Target, an NAD(P)H-binding protein from Peribacillus: MDKAVDNMKAIIFTAGPRPKTGPDKTTAVDKNRAIKLIDASKMKGINLFVMISSDGSDNPQQAQETLRHYLEAKHDADEHLKASGMTYTIVRQ

Starting minibinder, 66 residues: MEIKIGDDGTVYVTLDGDIRVRADLDDLDSFEIENSSDDDDDDEEIKEELRRTLRRVKRILRRRRS

Computed backbone of the complex, before any changes:
Amino acid sequence: MDKAVDNMKAIIFTAGPRPKTGPDKTTAVDKNRAIKLIDASKMKGINLFVMISSDGSDNPQQAQETLRHYLEAKHDADEHLKASGMTYTIVRQ
Amino acid sequence: MEIKIGDDGTVYVTLDGDIRVRADLDDLDSFEIENSSDDDDDDEEIKEELRRTLRRVKRILRRRRS
């Protein structure tokens, strides 16, 4: 069975279409879900992970105070992906 | 939202455990929402955002062919 690397699967993570906003516990849950998915993808041997992140997540310090907590969580997830060793793409929108 | 793409082109999307979508990358205009949320009014907005996201994903995957 020499087909383990023949699985060309891609995993994409993005924020769901949520009506809820604001600096609450939901932001931490989204970050933890992203990290869990990244870790699981690495364990499964997925070689392409696409993170659809937020505009400004690369520099949360420039965000308005009300958005900073959210963007910091996105930044943390982005950095976790970058450190994972998988081939990745981060899309900020 | 978590998007898993199988080697046969089938796409599975999970929206925080509340909404599941099955789609085909070769036909992004045709997909179904399974186990939709309690609020049916949100289905149209969810479908539109999902279609937009999947188009972007398809474009990203084409660029990663090299």

The site is the edge of a target β-sheet. The binder's first strand pairs with it through backbone hydrogen bonds to target Ala10, Ile12 and Thr14. The binder's helix lies across target Ile12, Leu48, Val50 and Val91 and reaches the loop at target Pro17. All structures and binding outcomes here are computed, and none has been measured. Every swap is in the binder, and each design is compared with the working design, the best so far.

With Met1→Asn and Arg56→Gly, the binder is expected to bind less tightly. Binder Met1 pairs with and rests against target Thr14, while binder Arg56 hydrogen-bonds to target Gln93. The variant cannot be placed reliably on the target, so its contacts are unknown. Lost packing or a helix loosened by glycine could be responsible. The starting sequence remains the working design.

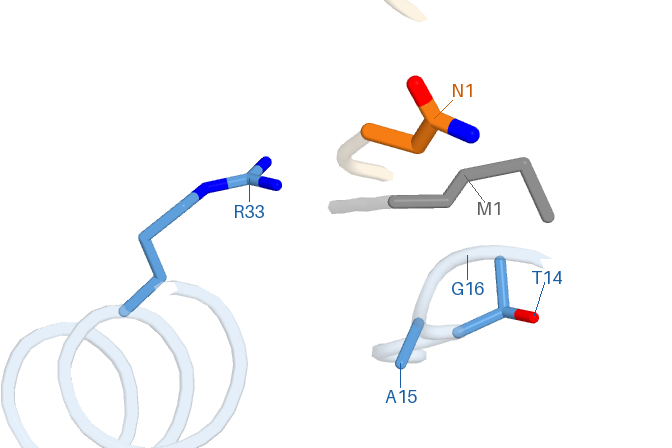
Met1→Asn near target Thr14, Ala15, Gly16 and Arg33, with the old side chain gray, the new one orange and target residues blue. Here and below, any dashes link polar atoms that lie close in one sampled model; a bond that most other predictions lack is treated as absent in the text.

After Asp7→Tyr and Arg56→Leu, the predicted affinity is much higher. In the binder's loop, Asp7 only grazes target Asn7 and Lys9. Tyrosine lies against target Asn7, Met8 and Lys9 and hydrogen-bonds to target Asn47, its ring offering a broad surface with a polar tip. Binder Leu56 gives up the hydrogen bond to target Gln93 and sits loosely by target Ile52 and Val91. The contacts suggest that tyrosine contributes more, though the swaps are not separated. Both enter the working design.

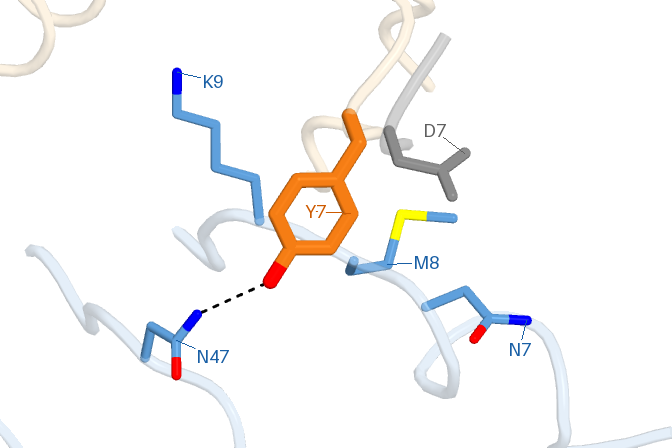
Asp7→Tyr beside target Asn7, Met8, Lys9 and Asn47.

From what the model says, Ile3→Val with Gly6→Arg likely diminishes binding greatly. Valine keeps the backbone pairing and packing with target Ile12, but has less hydrocarbon to bury. Arginine only brushes target Met8, and binder Tyr12 loses its contact with that residue. These small changes do not fully explain so large a drop. Neither swap is kept.

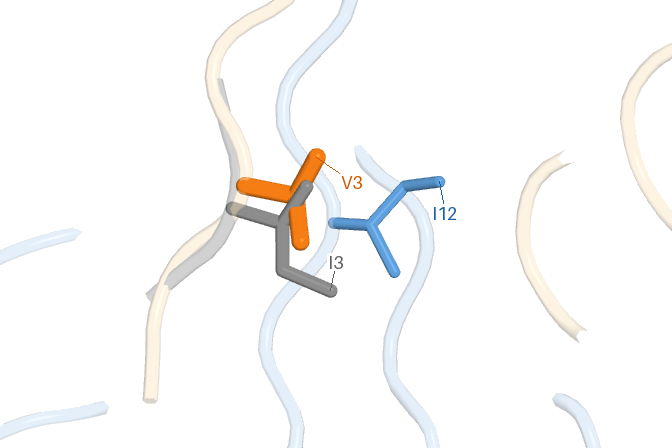
Ile3→Val beside target Ile12.

Relative to the working design, the Lys4→Phe and Glu49→Tyr variant is predicted to improve binding. Binder Lys4 touches target Met8 and Ile11, and phenylalanine extends this to target Met1, Ala4, Val5 and Leu37, a nonpolar patch that plausibly suits a ring better than a charge. Binder Glu49 rests on target Pro17, whereas tyrosine also covers target Gly16 and Thr14 and hydrogen-bonds to the latter. Nearby, binder Glu45 replaces binder Ile46 against target Pro17 and forms a salt bridge with target Arg18. Both swaps carry forward.

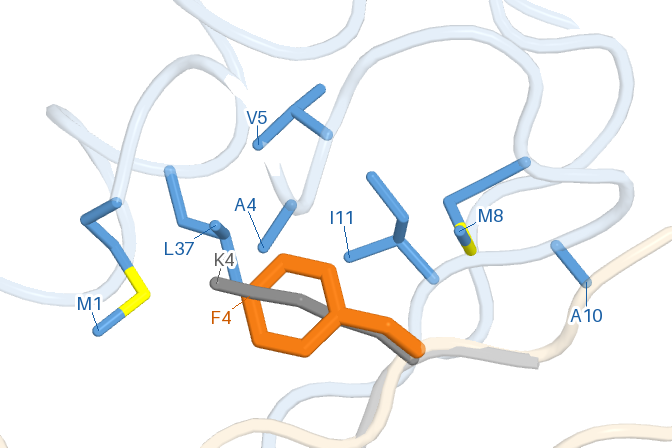
Lys4→Phe among target Met1, Ala4, Val5, Met8, Ile11 and Leu37.

With Ile3→Val and Glu45→Asp, the binder is expected to bind far less tightly. Valine again preserves the contacts with target Ile12. Aspartate keeps glutamate's charge but loses the packing on target Pro17 and Arg18 along with the salt bridge, probably because it is too short to reach. Binder Phe4 also slips off target Val5. The working design stands.

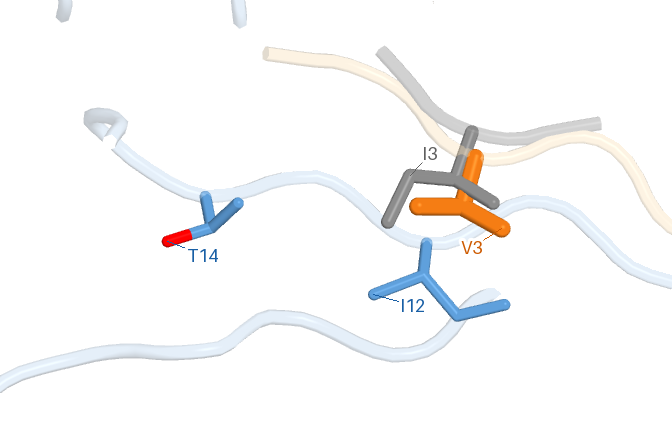
Ile3→Val beside target Ile12 and Thr14.

After Glu2→Asp and Ile19→Met, the computed affinity is lower. Aspartate retains the salt bridge to target Arg33 and the contact with target Leu37, but no longer reaches target Phe13. Binder position 19 has no lasting contact with the target in either form, so any effect there may act through the binder's own fold. Both swaps are dropped.

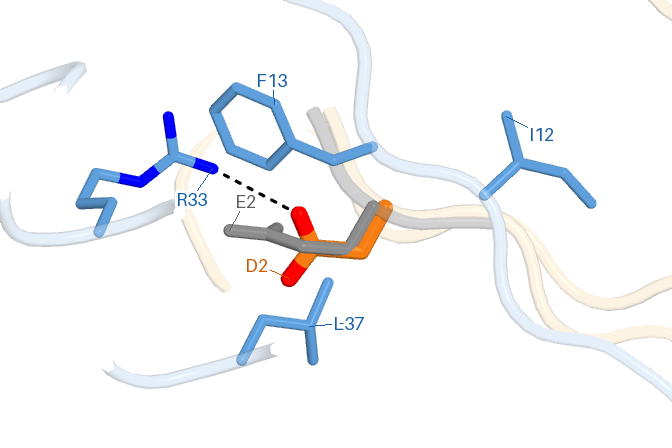
Glu2→Asp near target Ile12, Phe13, Arg33 and Leu37.

The model suggests that Phe4→Lys with Tyr7→Asp likely diminishes binding. Both restore starting residues. Lysine holds only target Met8 and Ile11 within the nonpolar patch, and aspartate touches only target Asn7, without the hydrogen bond to target Asn47. Binder Glu2 also loses target Phe13 and Arg33. This supports the value of the rings as a pair, and both stay.

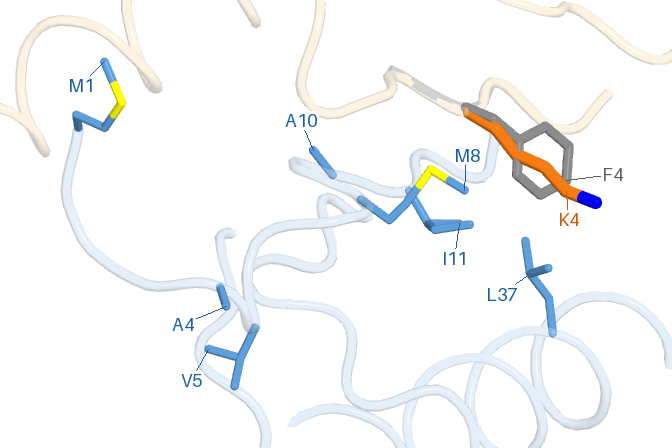
Phe4→Lys among target Ala4, Val5, Met8, Ile11 and Leu37.

What the Met1→Ser and Phe4→Met variant does to predicted binding is reduce it sharply. Serine keeps the backbone bond to target Thr14 but loses the packing against it. Methionine at binder position 4 reaches only target Met8 and Ile11, as lysine does, which hints that shape matters here as well as hydrophobicity. The hydrogen bond from binder Tyr49 to target Thr14 also disappears. The design is set aside.

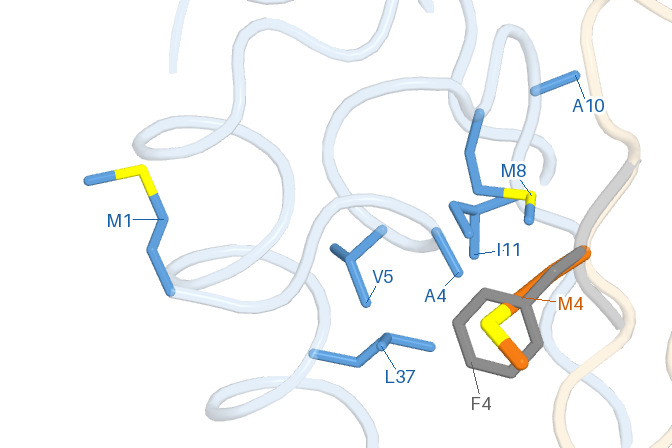
Phe4→Met among target Ala4, Val5, Met8, Ile11 and Leu37.

With Tyr7→Leu and Tyr49→Thr, the binder is expected to bind much less tightly. Leucine retains only target Lys9 and threonine only target Pro17, so the tyrosines' hydrogen bonds to target Asn47 and Thr14 are gone. Binder Glu45 also lets go of target Pro17 and Arg18. New contacts, including a salt bridge from binder Asp16 to target Lys20, apparently fail to compensate. Both tyrosines stay.

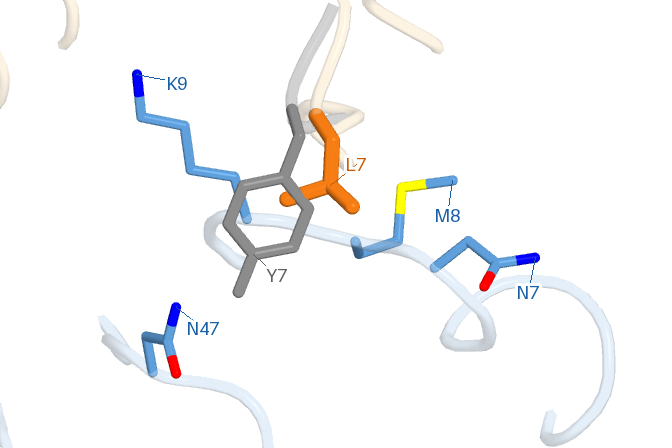
Tyr7→Leu beside target Asn7, Met8, Lys9 and Asn47.

After Glu2→Asp and Tyr49→Trp, the modelled affinity is far lower. Aspartate again misses target Phe13. Tryptophan covers target Thr14, Gly16 and Pro17 as tyrosine does, but makes no hydrogen bond to the threonine. Its bulk may also disturb binder Glu45, which stops packing against target Pro17 and Arg18. Neither swap is adopted.

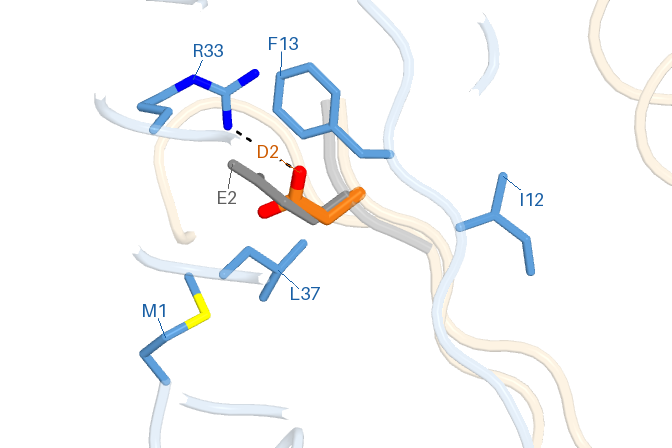
Glu2→Asp near target Met1, Phe13, Arg33 and Leu37.

According to the model, Tyr12→Arg with Thr14→Arg likely enhances binding. Both sit on the binder's second strand. Binder Thr14 has no stable partner on the target, while the longer, positive arginine forms a salt bridge with target Asp2. Binder Arg12 only skims target Met8, where tyrosine packs, and binder Glu2 loses its salt bridge to target Arg33. The new charge pair is the most visible candidate for the gain, though it is not tested alone. Both arginines join the working design.

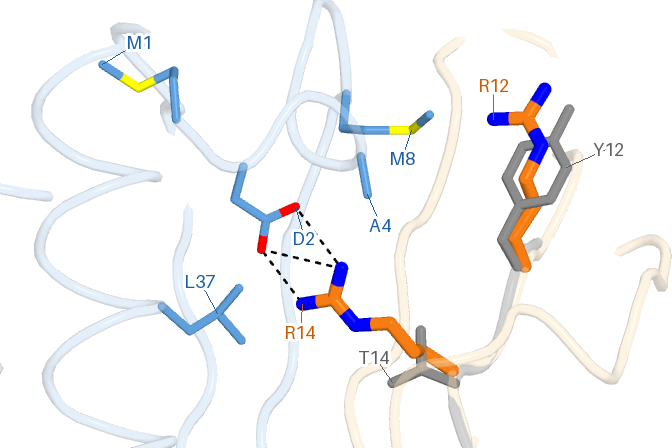
Thr14→Arg and Tyr12→Arg near target Met1, Asp2, Ala4 and Met8.

Against the working design, the Tyr7→Gln and Leu56→Trp variant is predicted to reduce binding. Glutamine is polar, yet it misses target Asn47 and rests only on target Lys9. Tryptophan touches target Val91 just as leucine does, finding no new partner for its size. Further along the helix, binder Ile60 loses target Val50, and binder Arg64 loses its hydrogen bonds to target Tyr88 and Thr89, perhaps because the large ring shifts the helix. The working design is unchanged.

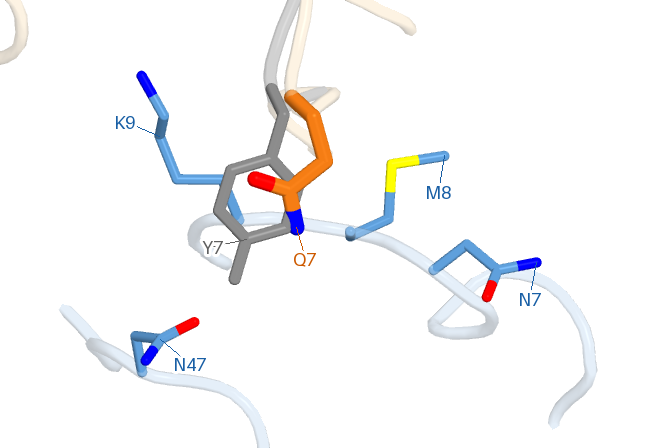
Tyr7→Gln beside target Asn7, Met8, Lys9 and Asn47.

With Ile3→Val and Gly6→Gln, the binder is expected to bind less tightly. Valine still pairs with target Ile12. Glutamine settles against target Met8, which glycine hardly reaches, but binder Phe4 loses target Ala4 and Val5, and binder Ile5 stops packing against target Ala10. A side chain at binder position 6 may gain its contact at its neighbours' expense. Both swaps are discarded.

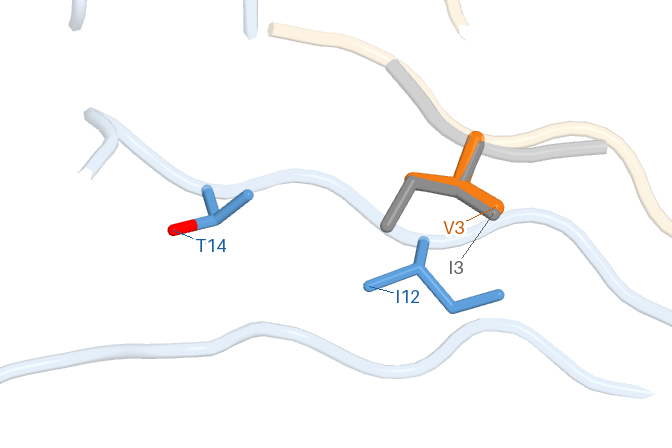
Ile3→Val with target Ile12 and Thr14.

After Glu2→Asp and Val57→Ile, the predicted affinity is about the same. Aspartate trades contact with target Phe13 for a salt bridge to target Arg33. Isoleucine sits on target Ile12 as valine does, while binder Ile60 loses target Val50. The swaps may each be neutral or may cancel, so the earlier losses with Glu2→Asp cannot simply be blamed on it. The working design keeps Glu2 and Val57.

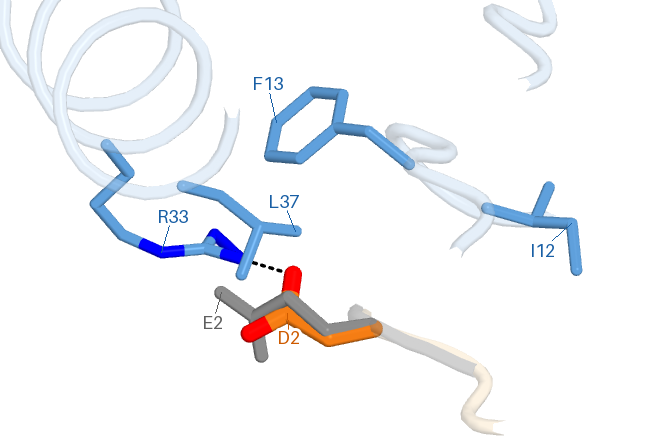
Glu2→Asp with target Ile12, Phe13, Arg33 and Leu37.

From what the model says, Phe4→Lys with Arg14→Thr likely weakens binding a great deal. Lysine gives up target Ala4, Val5 and Leu37, and threonine gives up the salt bridge to target Asp2. Together these reversions remove much of the hold on the target's N-terminal segment, a plausible cause of the drop. Neither is kept.

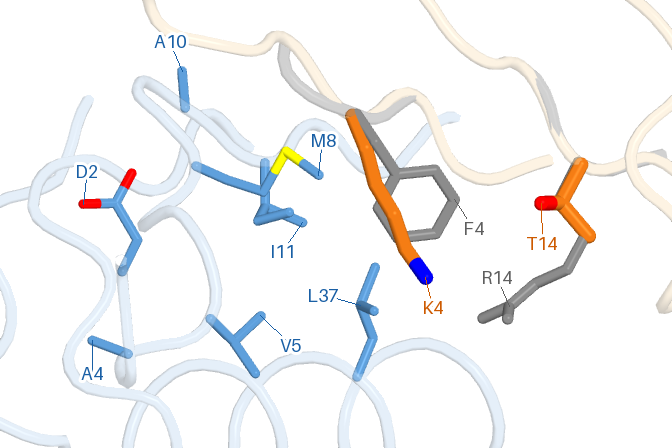
Phe4→Lys and Arg14→Thr near target Asp2, Ala4, Val5, Met8 and Leu37.

What the Ile5→Phe and Gly6→Leu variant does to modelled binding is reduce it greatly. Phenylalanine preserves the backbone bonds to target Lys9 and Ala10 and the contact with target Ile12, but no longer packs against the alanine. Leucine leans on target Met8, and binder Phe4 again loses target Ala4 and Val5. Extra bulk in this part of the strand seems to spoil the fit nearby. The working design stands.

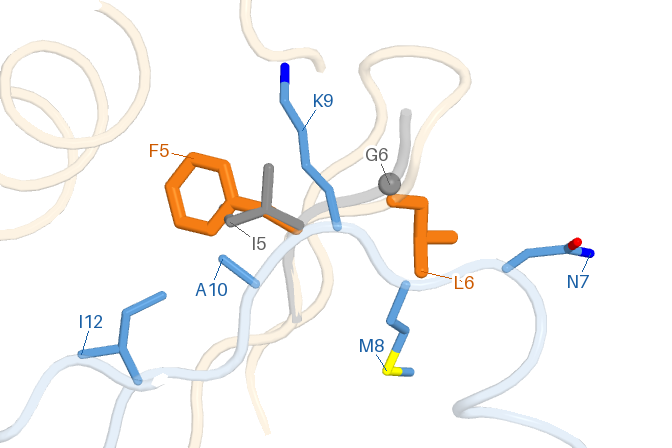
Ile5→Phe and Gly6→Leu along target Asn7, Met8, Lys9, Ala10 and Ile12.

With Phe4→Leu and Arg14→Val, the binder is expected to bind less tightly. Leucine holds target Ala4, Met8 and Ile11 but falls short of target Val5 and Leu37. Valine exchanges the salt bridge to target Asp2 for contact with target Met1. These smaller nonpolar residues appear to replace the ring and the charge only in part, and both are dropped.

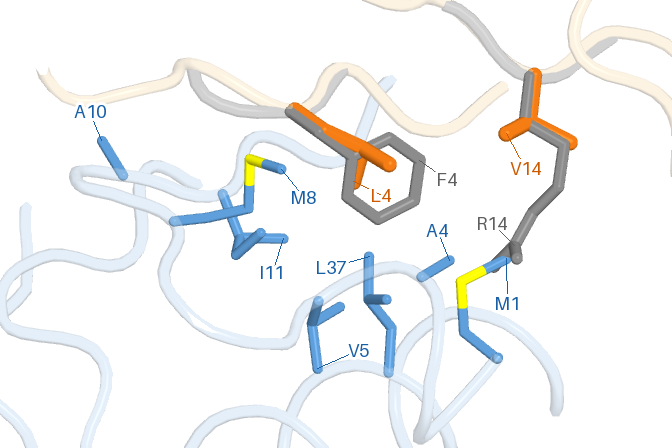
Phe4→Leu and Arg14→Val near target Met1, Ala4, Val5, Met8, Ile11 and Leu37.

After Gly6→Trp and Arg64→Asp, the computed affinity is lower. Tryptophan spreads over target Lys3, Asn7 and Met8 and hydrogen-bonds to the backbone of target Ala4, yet binder Phe4 once more loses target Ala4 and Val5. Binder Arg64 lies on target Leu48 and hydrogen-bonds to target Thr89 and the backbone of target Tyr88, and the short aspartate does none of this. The losses seem to outweigh the added surface, and neither swap is kept.

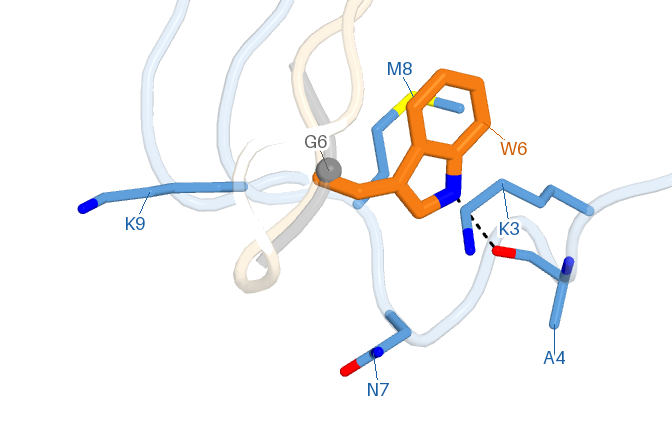
Gly6→Trp near target Lys3, Ala4, Asn7, Met8 and Lys9.

The best design overall carries Lys4→Phe, Asp7→Tyr, Tyr12→Arg, Thr14→Arg, Glu49→Tyr and Arg56→Leu. Its interface is modelled with confidence, and it is predicted to bind far more tightly than the start.

Final sequence: MEIFIGYDGTVRVRLDGDIRVRADLDDLDSFEIENSSDDDDDDEEIKEYLRRTLRLVKRILRRRRS

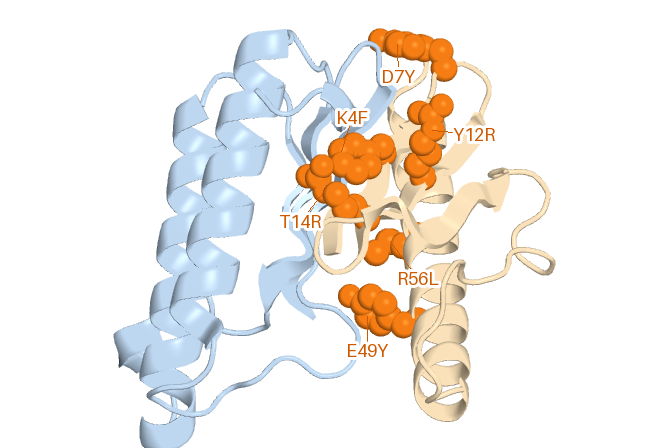
The whole final complex, with the target pale blue, the binder pale orange and side chains that differ from the start as orange spheres.

For this target, the predictions favor a binder strand paired along target Lys9 to Thr14, supported by well-placed aromatic rings. Phenylalanine at binder position 4 covers the nonpolar patch around target Met8, Ile11 and Leu37 more fully than lysine, methionine or leucine. Tyrosines at binder positions 7 and 49 combine packing on target loops with hydrogen bonds to target Asn47 and Thr14, respectively. At the rim, long charged side chains are favored: binder Arg14 for target Asp2, binder Glu45 for target Arg18, and binder Arg64 for target Tyr88 and Thr89. Between them, binder Met1, Ile3, Ile5, Leu56, Val57 and Ile60 supply aliphatic packing on the target's sheet.

The predictions disfavor designs that replace those rings, shorten those charged residues, trim binder Ile3 to valine or put a bulky side chain in place of binder Gly6, even when new contacts appear. Because the swaps are always made in pairs, each preference at a single position remains an inference.